Nanobody substitutions against a halobacterial output domain

The target is the halobacterial output domain-containing protein from Haloarchaeobius.

Target sequence: MAVGTSSGRHAHLSAREVETVPADVTALRHVDQLDDEAFDQFRGLVDGDTVNVQPAEEAPFEDGEVIVHTAYYRVTLR

Starting nanobody, numbered sequentially rather than by an antibody scheme: EVQLVESGGGLVQAGGSLRLSCVASGIDVEDYYLAWYRQPPGNERDWVATILRQYLLYADSVKGRFTVSRDNAKNTLYLQMNSLEPEDTATYYCWDLPNQIWGQGTLVTVSS

Co-folded model of the target and the binder:
């Protein structure tokens, strides 16, 4: 499925809280392992925002990754 | 119903080692997200290490010195702490994320 606009290779990051870490999780990190840029994006994702990343290959998260803080947050890259 | 009981803390000289234990009841340590946190005197709790399935995660400040592990038969989580430094002085807690349960903590004091 295409992500972002037709004119570029954008990715849209989103996250949702999950009750368990799925068996198909692609990566697991604690929030304290995120660098400053990834943390700033993560803060937006937890607030319910979609974060646009260009180019998509520079997104600091993997599709299906779970970030752990006080809850599990599954990141989706579309 | 879920309880976590830490033990193994004490006074140790810098460069020394300690192994902390966290005995769980009401959950199986094998499949649960379990973590060690520590609270230095007068400070907030900081994340130390996590075990979940095959994932072992460590804070940068302890990587290479601390090892988290579990013994499923004893339903116990361990923290092996080597090359201890005075800044490792803290009360260490184990934490069960799904149930949001903390243990009572065990005090580690590292003297210079």
């Amino acid at each position: 499925m295409a992500v972002g606009t037709s004119s570029g290779r954008h990715a849209h990051l989103s996250a949702r809280e999950v009750e368990t870490v799925p068996a198909d999780v692609t990566a697991l990190r604690h929030v304290d392992q995120l660098d400053d840029e990834a943390f700033d994006q993560f803060r937006g994702l937890v607030d319910g925002d979609t974060v646009n990343v260009q180019p998509a290959e520079e997104a600091p998260f993997e599709d299906g990754e779970v970030i752990v803080h006080t809850a599990y947050y599954r990141v989706t890259l579309r | 119903e879920v309880q976590l009981v830490e033990s193994g803390g004490g006074l140790v000289q810098a460069g020394g080692s300690l192994r902390l234990s966290c005995v769980a009841s009401g959950i199986d340590v094998e499949d649960y997200y379990l973590a060690w946190y520590r609270q230095p005197p007068g400070n907030e709790r900081d994340w130390v290490a996590t075990i979940l399935r095959q994932y072992l995660l460590y804070a940068d400040s302890v990587k290479g010195r601390f090892t988290v592990s579990r013994d499923n038969a004893k339903n116990t989580l361990y923290l092996q702490m080597n090359s201890l430094e005075p800044e490792d002085t803290a009360t260490y807690y184990c934490w069960d994320l799904p149930n949001q349960i903390w243990g009572q903590g065990t005090l580690v004091t590292v003297s210079s």

All structures and effects described here are computed predictions, not measurements.

The first mutant combines Y33H and L57D. The nanobody's Tyr33, in CDR1, rests against target Val68 and Tyr72, while Leu57, in CDR2, lies along target strand residues Leu28 and Arg29. The modelled interface deteriorates sharply, and no reliable binding mode emerges. Both replacements are more polar, which may suit these largely hydrophobic contacts poorly.

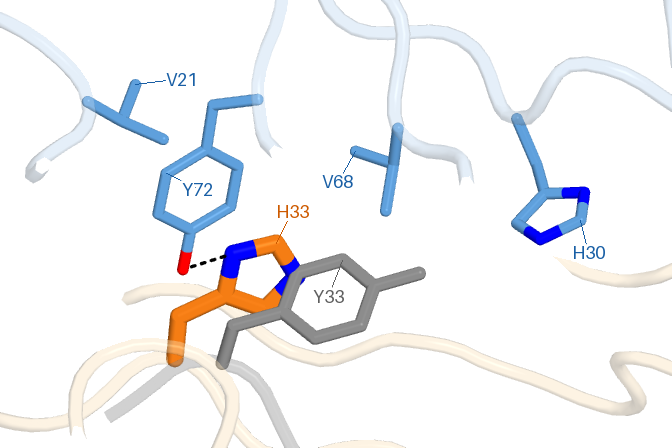
Y33H near target Val21, His30, Val68 and Tyr72, with the old side chain gray, the new one orange and target residues blue. Each close-up shows one of several predicted models, with close polar atoms joined by dashes; the description keeps to bonds found in a majority of the models.

Y55V and L97V come next. Tyr55 in CDR2 covers target Val25 and Leu28, and Leu97 in CDR3 meets target Thr70 and Tyr72. This mutant is predicted to bind much more weakly, and its placement is uncertain. Valine keeps both sites nonpolar but may be too short to reach across.

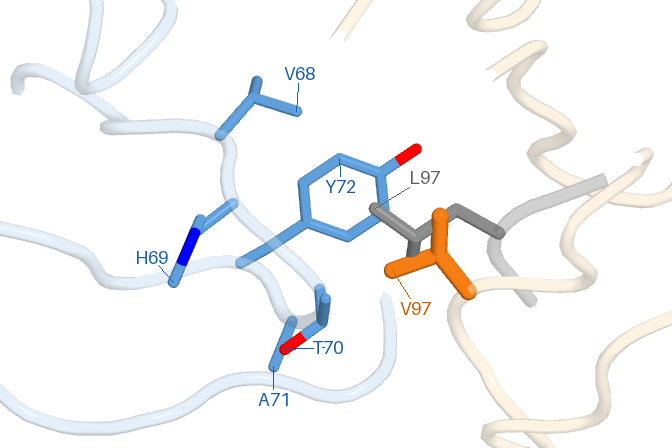
L97V beside target residues Val68 through Tyr72.

L97G and P98I alter adjacent CDR3 residues: the leucine against target Thr70 and Tyr72, and a proline that only grazes Tyr72. The calculation strongly disfavors the pair and yields no dependable complex. Losing the leucine side chain and the proline's rigidity together could leave the loop both less hydrophobic at position 97 and more mobile.

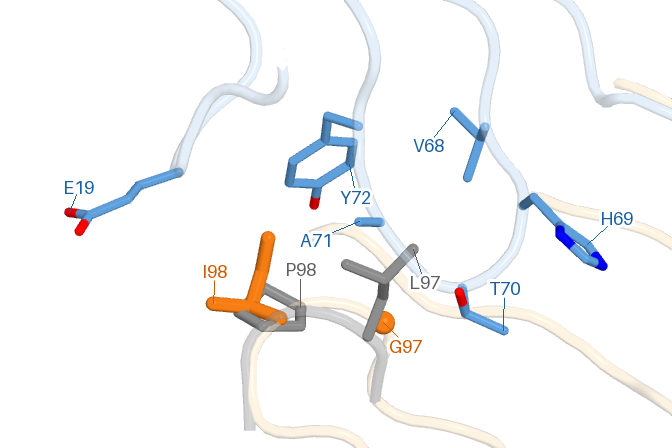
L97G and P98I laid onto the earlier design's pose, with target Glu19 and Val68 through Tyr72.

L52E and L57H replace two CDR2 leucines, the first touching target Val21 and Leu28, the second Leu28 and Arg29. The result is a far poorer predicted binder with no well-defined position on the target. Burying a carboxylate against valine and leucine is probably costly, though the histidine may also contribute.

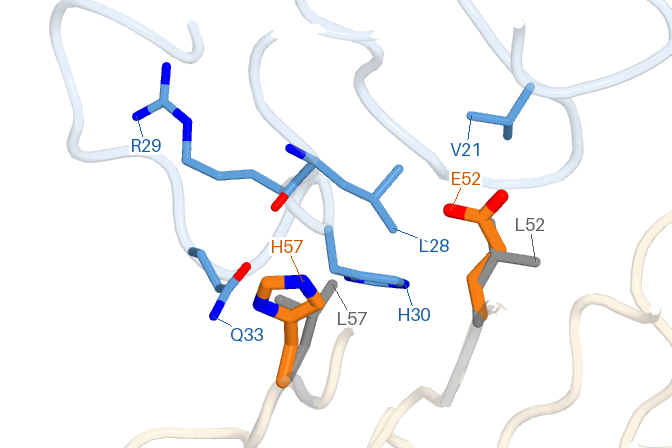
L57H and L52E laid onto the earlier design's pose, with target Val21, Leu28, Arg29, His30 and Gln33.

In L57F with Y58G, the leucine on target Leu28 and Arg29 becomes aromatic, and Tyr58, which just brushes Gln33 in a target helix, loses its side chain. These substitutions are predicted to destabilize the complex greatly. New contacts cannot be assigned with confidence, but the ring may fit poorly, or glycine may loosen the nanobody's backbone.

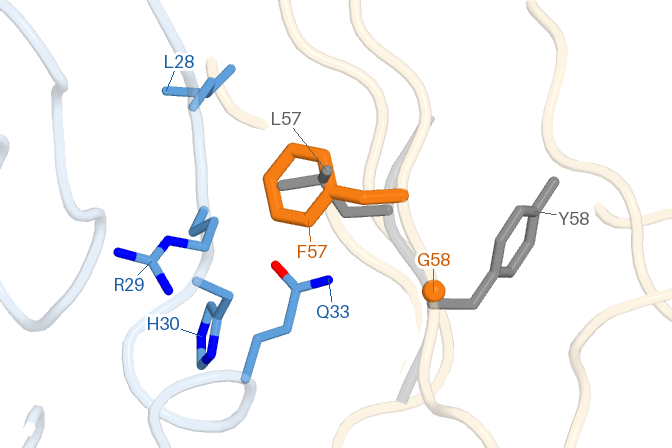
L57F and Y58G with target Leu28, Arg29, His30 and Gln33.

L57P and L97N change the leucine along target Leu28 and Arg29 and the one against Thr70 and Tyr72. The modelled interface deteriorates severely, leaving the docking unresolved. Proline can distort the backbone, and asparagine puts a polar amide where a hydrocarbon sat, so either could be responsible.

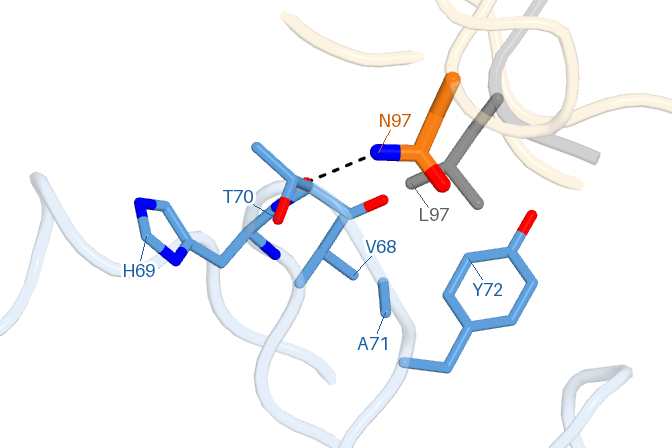
L97N with target Val68 through Tyr72.

The next mutant carries L52I, at the contact with target Val21 and Leu28, and Y58V, at the marginal contact with Gln33. It is predicted to bind more weakly. Ile52 and Val58 keep the same partners, and the nanobody's Leu57 additionally reaches target His30. The contacts do not explain the decline, although branching close to the backbone may fit less well at either site.

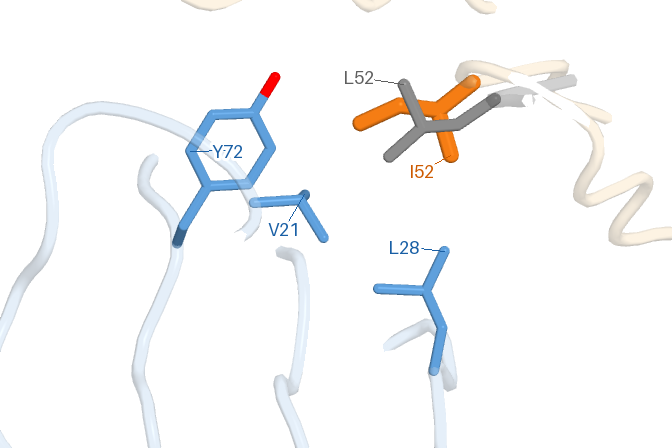
L52I with target Val21, Leu28 and Tyr72.

L52F is paired with Q100K. Leu52 sits against target Val21 and Leu28, and Gln100 in CDR3 hydrogen-bonds to the backbone of Thr70 in a target loop. The modelled interface improves greatly, and this mutant becomes the running best, with both substitutions carried forward. Phe52 touches the same two residues, and Lys100 keeps the backbone bond. The ring may fill the hydrophobic patch more fully, and lysine may be a better donor to a carbonyl, but their contributions cannot be separated.

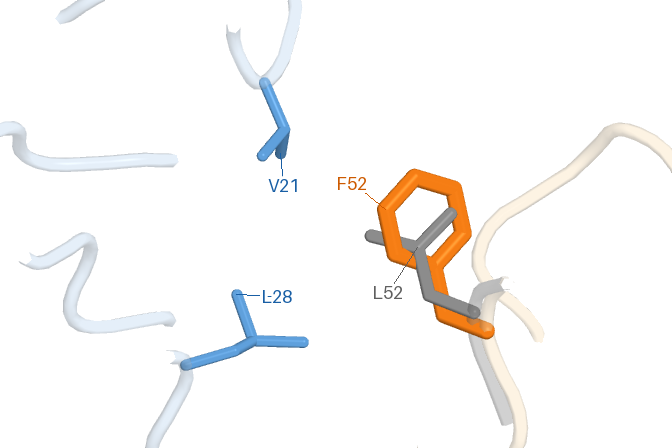
L52F against target Val21 and Leu28.

On this new background, Y33I and L57Q replace the tyrosine on target Val68 and Tyr72 and the leucine on Leu28 and Arg29. The mutant is a much poorer predicted binder than the running best, with no trustworthy arrangement of the chains. Isoleucine lacks the broad aromatic face and glutamine is polar, so both sites may lose nonpolar packing.

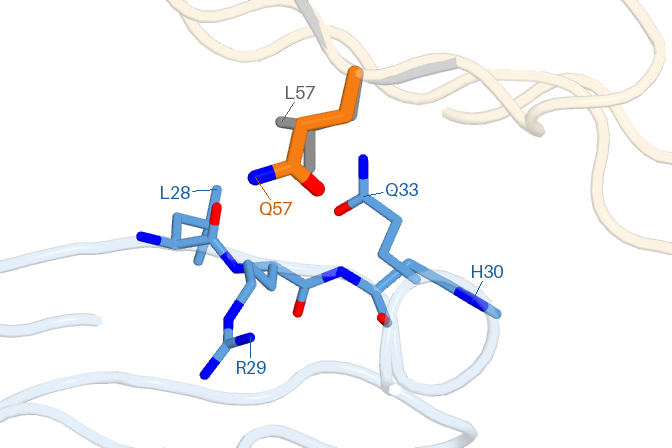
L57Q laid onto the earlier design's pose, with target Leu28, Arg29, His30 and Gln33.

R53F accompanies L97I. Arg53 in CDR2 leans on target Val21 and hydrogen-bonds to the backbone of Val21 and Pro22, while Leu97 contacts Thr70 and Tyr72. The pair is heavily disfavored by the calculation, which cannot place the nanobody reliably. A phenylalanine side chain cannot donate arginine's hydrogen bonds, and isoleucine may be the wrong shape despite matching leucine in size.

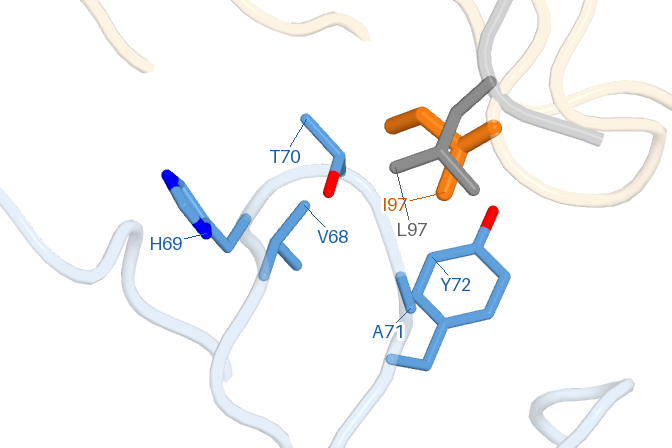
L97I alongside target Val68 through Tyr72.

Y33F and F52W exchange one aromatic for another at the contacts with target Val68 and Tyr72 and with Val21 and Leu28, respectively. Predicted binding is far weaker, and the binding mode is uncertain. Tryptophan may be too bulky for position 52. The hydroxyl of Tyr33 could also matter, although it has no identified hydrogen bond to the target.

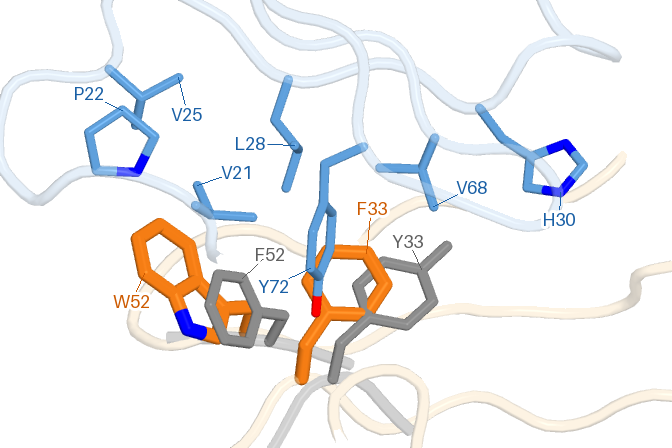
Y33F and F52W among target Val21, Pro22, Val25, Leu28, His30, Val68 and Tyr72.

Y33P, Y55K and L57F together replace the residues covering target Val68 and Tyr72, Val25 and Leu28, and Leu28 and Arg29. They are predicted to destabilize the complex severely, and no convincing model results. Two aromatic faces disappear and a charge arrives beside a hydrophobic patch, offering several possible causes.

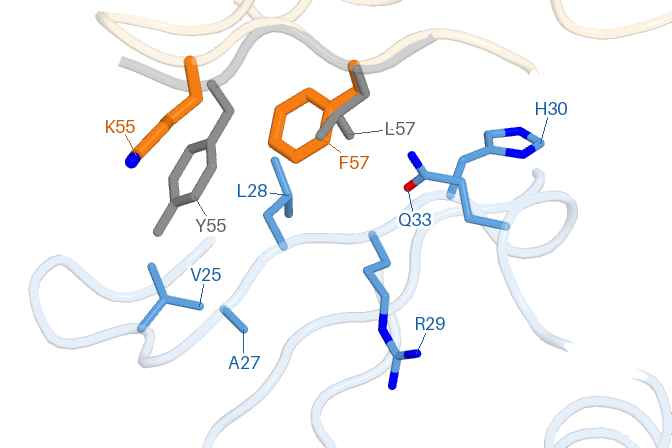
L57F and Y55K laid onto the earlier design's pose, with target Val25, Ala27, Leu28, Arg29, His30 and Gln33.

R53N replaces the arginine bonded to the backbone of target Val21 and Pro22, while K100Q restores the original residue at the Thr70 backbone contact. The modelled interface deteriorates. Asn53 makes no persistent contact with the target, Gln100 retains the Thr70 bond, and the nanobody's Trp95 now touches Thr70. Asparagine is probably too short to reach the loop that arginine holds, though giving up lysine may also cost something.

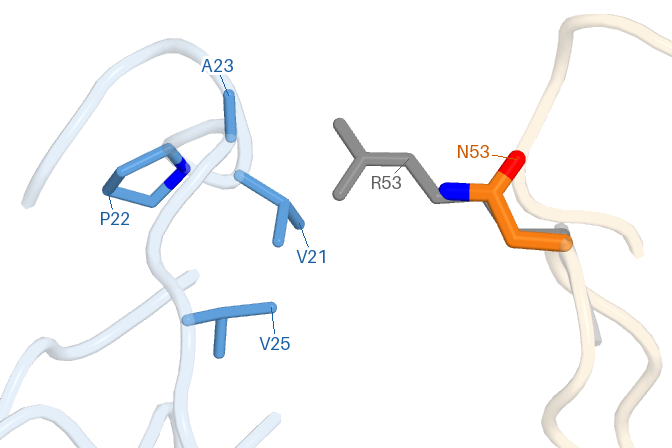
R53N near target Val21, Pro22, Ala23 and Val25.

F52Y and L57V modify two residues that share target Leu28, with Phe52 also touching Val21 and Leu57 touching Arg29. This is a far poorer predicted binder, without a dependable docked position. The added hydroxyl may be hard to accommodate in a nonpolar site, and valine may fall short of the target strand.

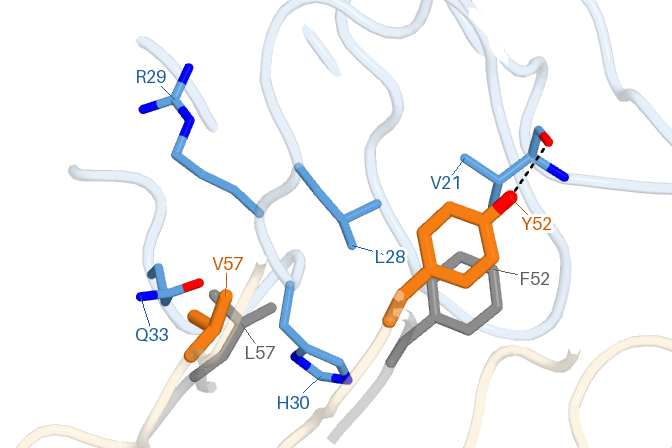
L57V and F52Y with target Val21, Leu28, Arg29, His30 and Gln33.

Y33I returns alongside P98R. Tyr33 lies on target Val68 and Tyr72, and Pro98 sits at the very edge of Tyr72. The calculation disfavors the mutant by a wide margin and leaves its contacts undetermined. Both mutants containing Ile33 fare badly, consistent with a need for tyrosine there, though neither tests it alone.

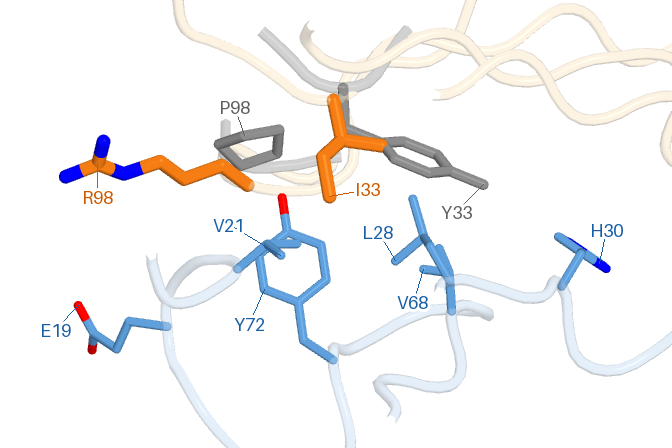
Y33I and P98R with target Glu19, Val21, Leu28, His30, Val68 and Tyr72.

L57I, P98L and K100R alter the packing on target Leu28 and Arg29, the light touch on Tyr72 and the hydrogen bond to the Thr70 backbone, respectively. The mutant is predicted to bind much more weakly, and its orientation is unresolved. Isoleucine preserves hydrophobicity and arginine preserves charge, so side-chain shape or the loss of proline may be the difficulty.

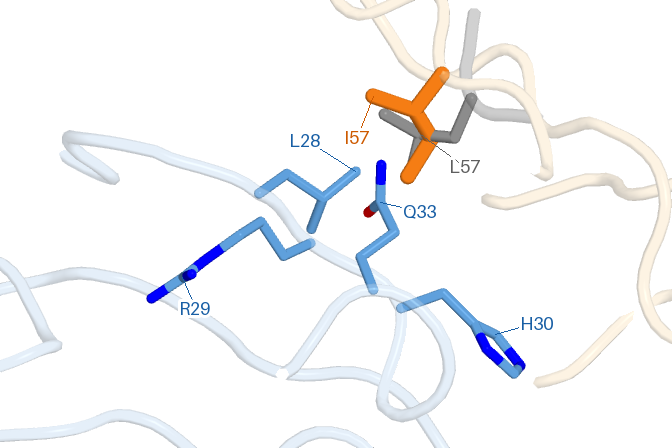
L57I with target Leu28, Arg29, His30 and Gln33.

Y55L, L57T and L97I replace the residues on target Val25 and Leu28, Leu28 and Arg29, and Thr70 and Tyr72, respectively. The modelled interface deteriorates greatly. Leu55 keeps only Leu28, Thr57 instead hydrogen-bonds to target Gln33, and Ile97 moves to Val68. Although unchanged, the nanobody's Arg53 loses its hold on target Val21 and Pro22. The nanobody appears to shift, and the new hydrogen bond evidently does not make up for the lost contacts.

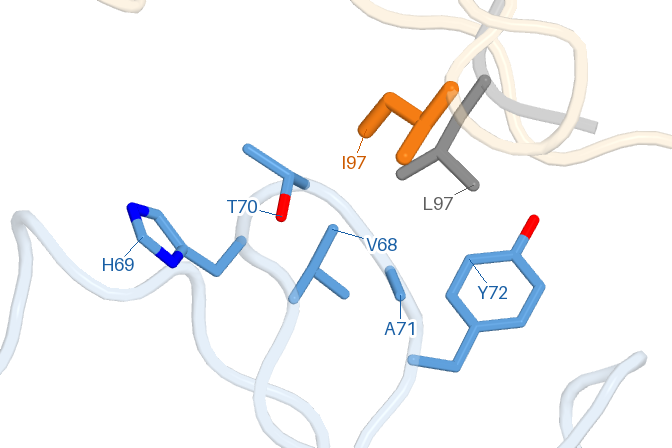
L97I next to target Val68 through Tyr72.

D28T, Y55F and P98D are introduced together. The nanobody's Asp28, in CDR1, has no lasting target contact, Tyr55 covers target Val25 and Leu28, and Pro98 skims Tyr72. The mutant is predicted to bind more tightly and becomes the running best, keeping all three substitutions. Thr28 still makes no stable contact, but Phe55 spreads over target Val25, Thr26, Ala27 and Leu28, and Asp98 both lies against Tyr72 and hydrogen-bonds to it. Dropping the hydroxyl may let the ring at 55 settle closer, while a carboxylate is a good partner for a tyrosine hydroxyl. No one substitution can be given the credit.

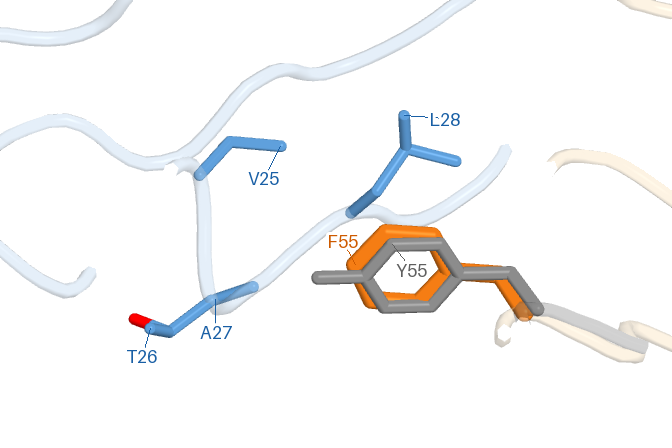
Y55F against target Val25, Thr26, Ala27 and Leu28.

This mutant is the best design overall. It carries D28T, L52F, Y55F, P98D and Q100K, has a confidently modelled interface, and is a far better predicted binder than the starting nanobody.

Final sequence: EVQLVESGGGLVQAGGSLRLSCVASGITVEDYYLAWYRQPPGNERDWVATIFRQFLLYADSVKGRFTVSRDNAKNTLYLQMNSLEPEDTATYYCWDLDNKIWGQGTLVTVSS

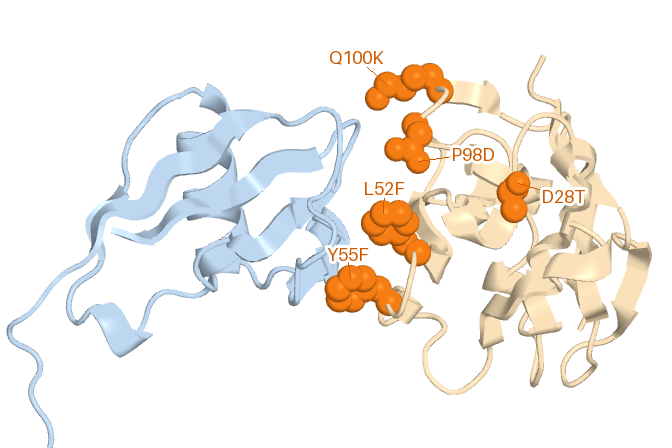
The whole final complex, with the target pale blue, the nanobody pale orange and side chains that differ from the start as orange spheres.

For this target, the predictions favor a hydrophobic CDR2 surface around target Leu28: phenylalanine at 52 reaching Val21, phenylalanine at 55 covering Val25 through Leu28, and leucine at 57 extending to Arg29. Beside these, the long donor side chain of the nanobody's Arg53 holds the target backbone at Val21 and Pro22. Around target Tyr72, they favor tyrosine at 33, leucine at 97, aspartate at 98 as a hydrogen-bond acceptor, and lysine at 100 as a donor to the Thr70 backbone. Framework residues Tyr37, bonded to target His30, and Trp47, against His30, Asp32 and Gln33, complete the interface but are never varied.

The predictions argue against replacing the nanobody's Tyr33, Arg53, Leu57 or Leu97, even conservatively, since every mutant that does so is disfavored. They also discourage charge, tyrosine or tryptophan at 52, and nonaromatic residues at 55. Because every mutant changes several positions, these preferences are inferred from combinations and remain uncertain for any single substitution.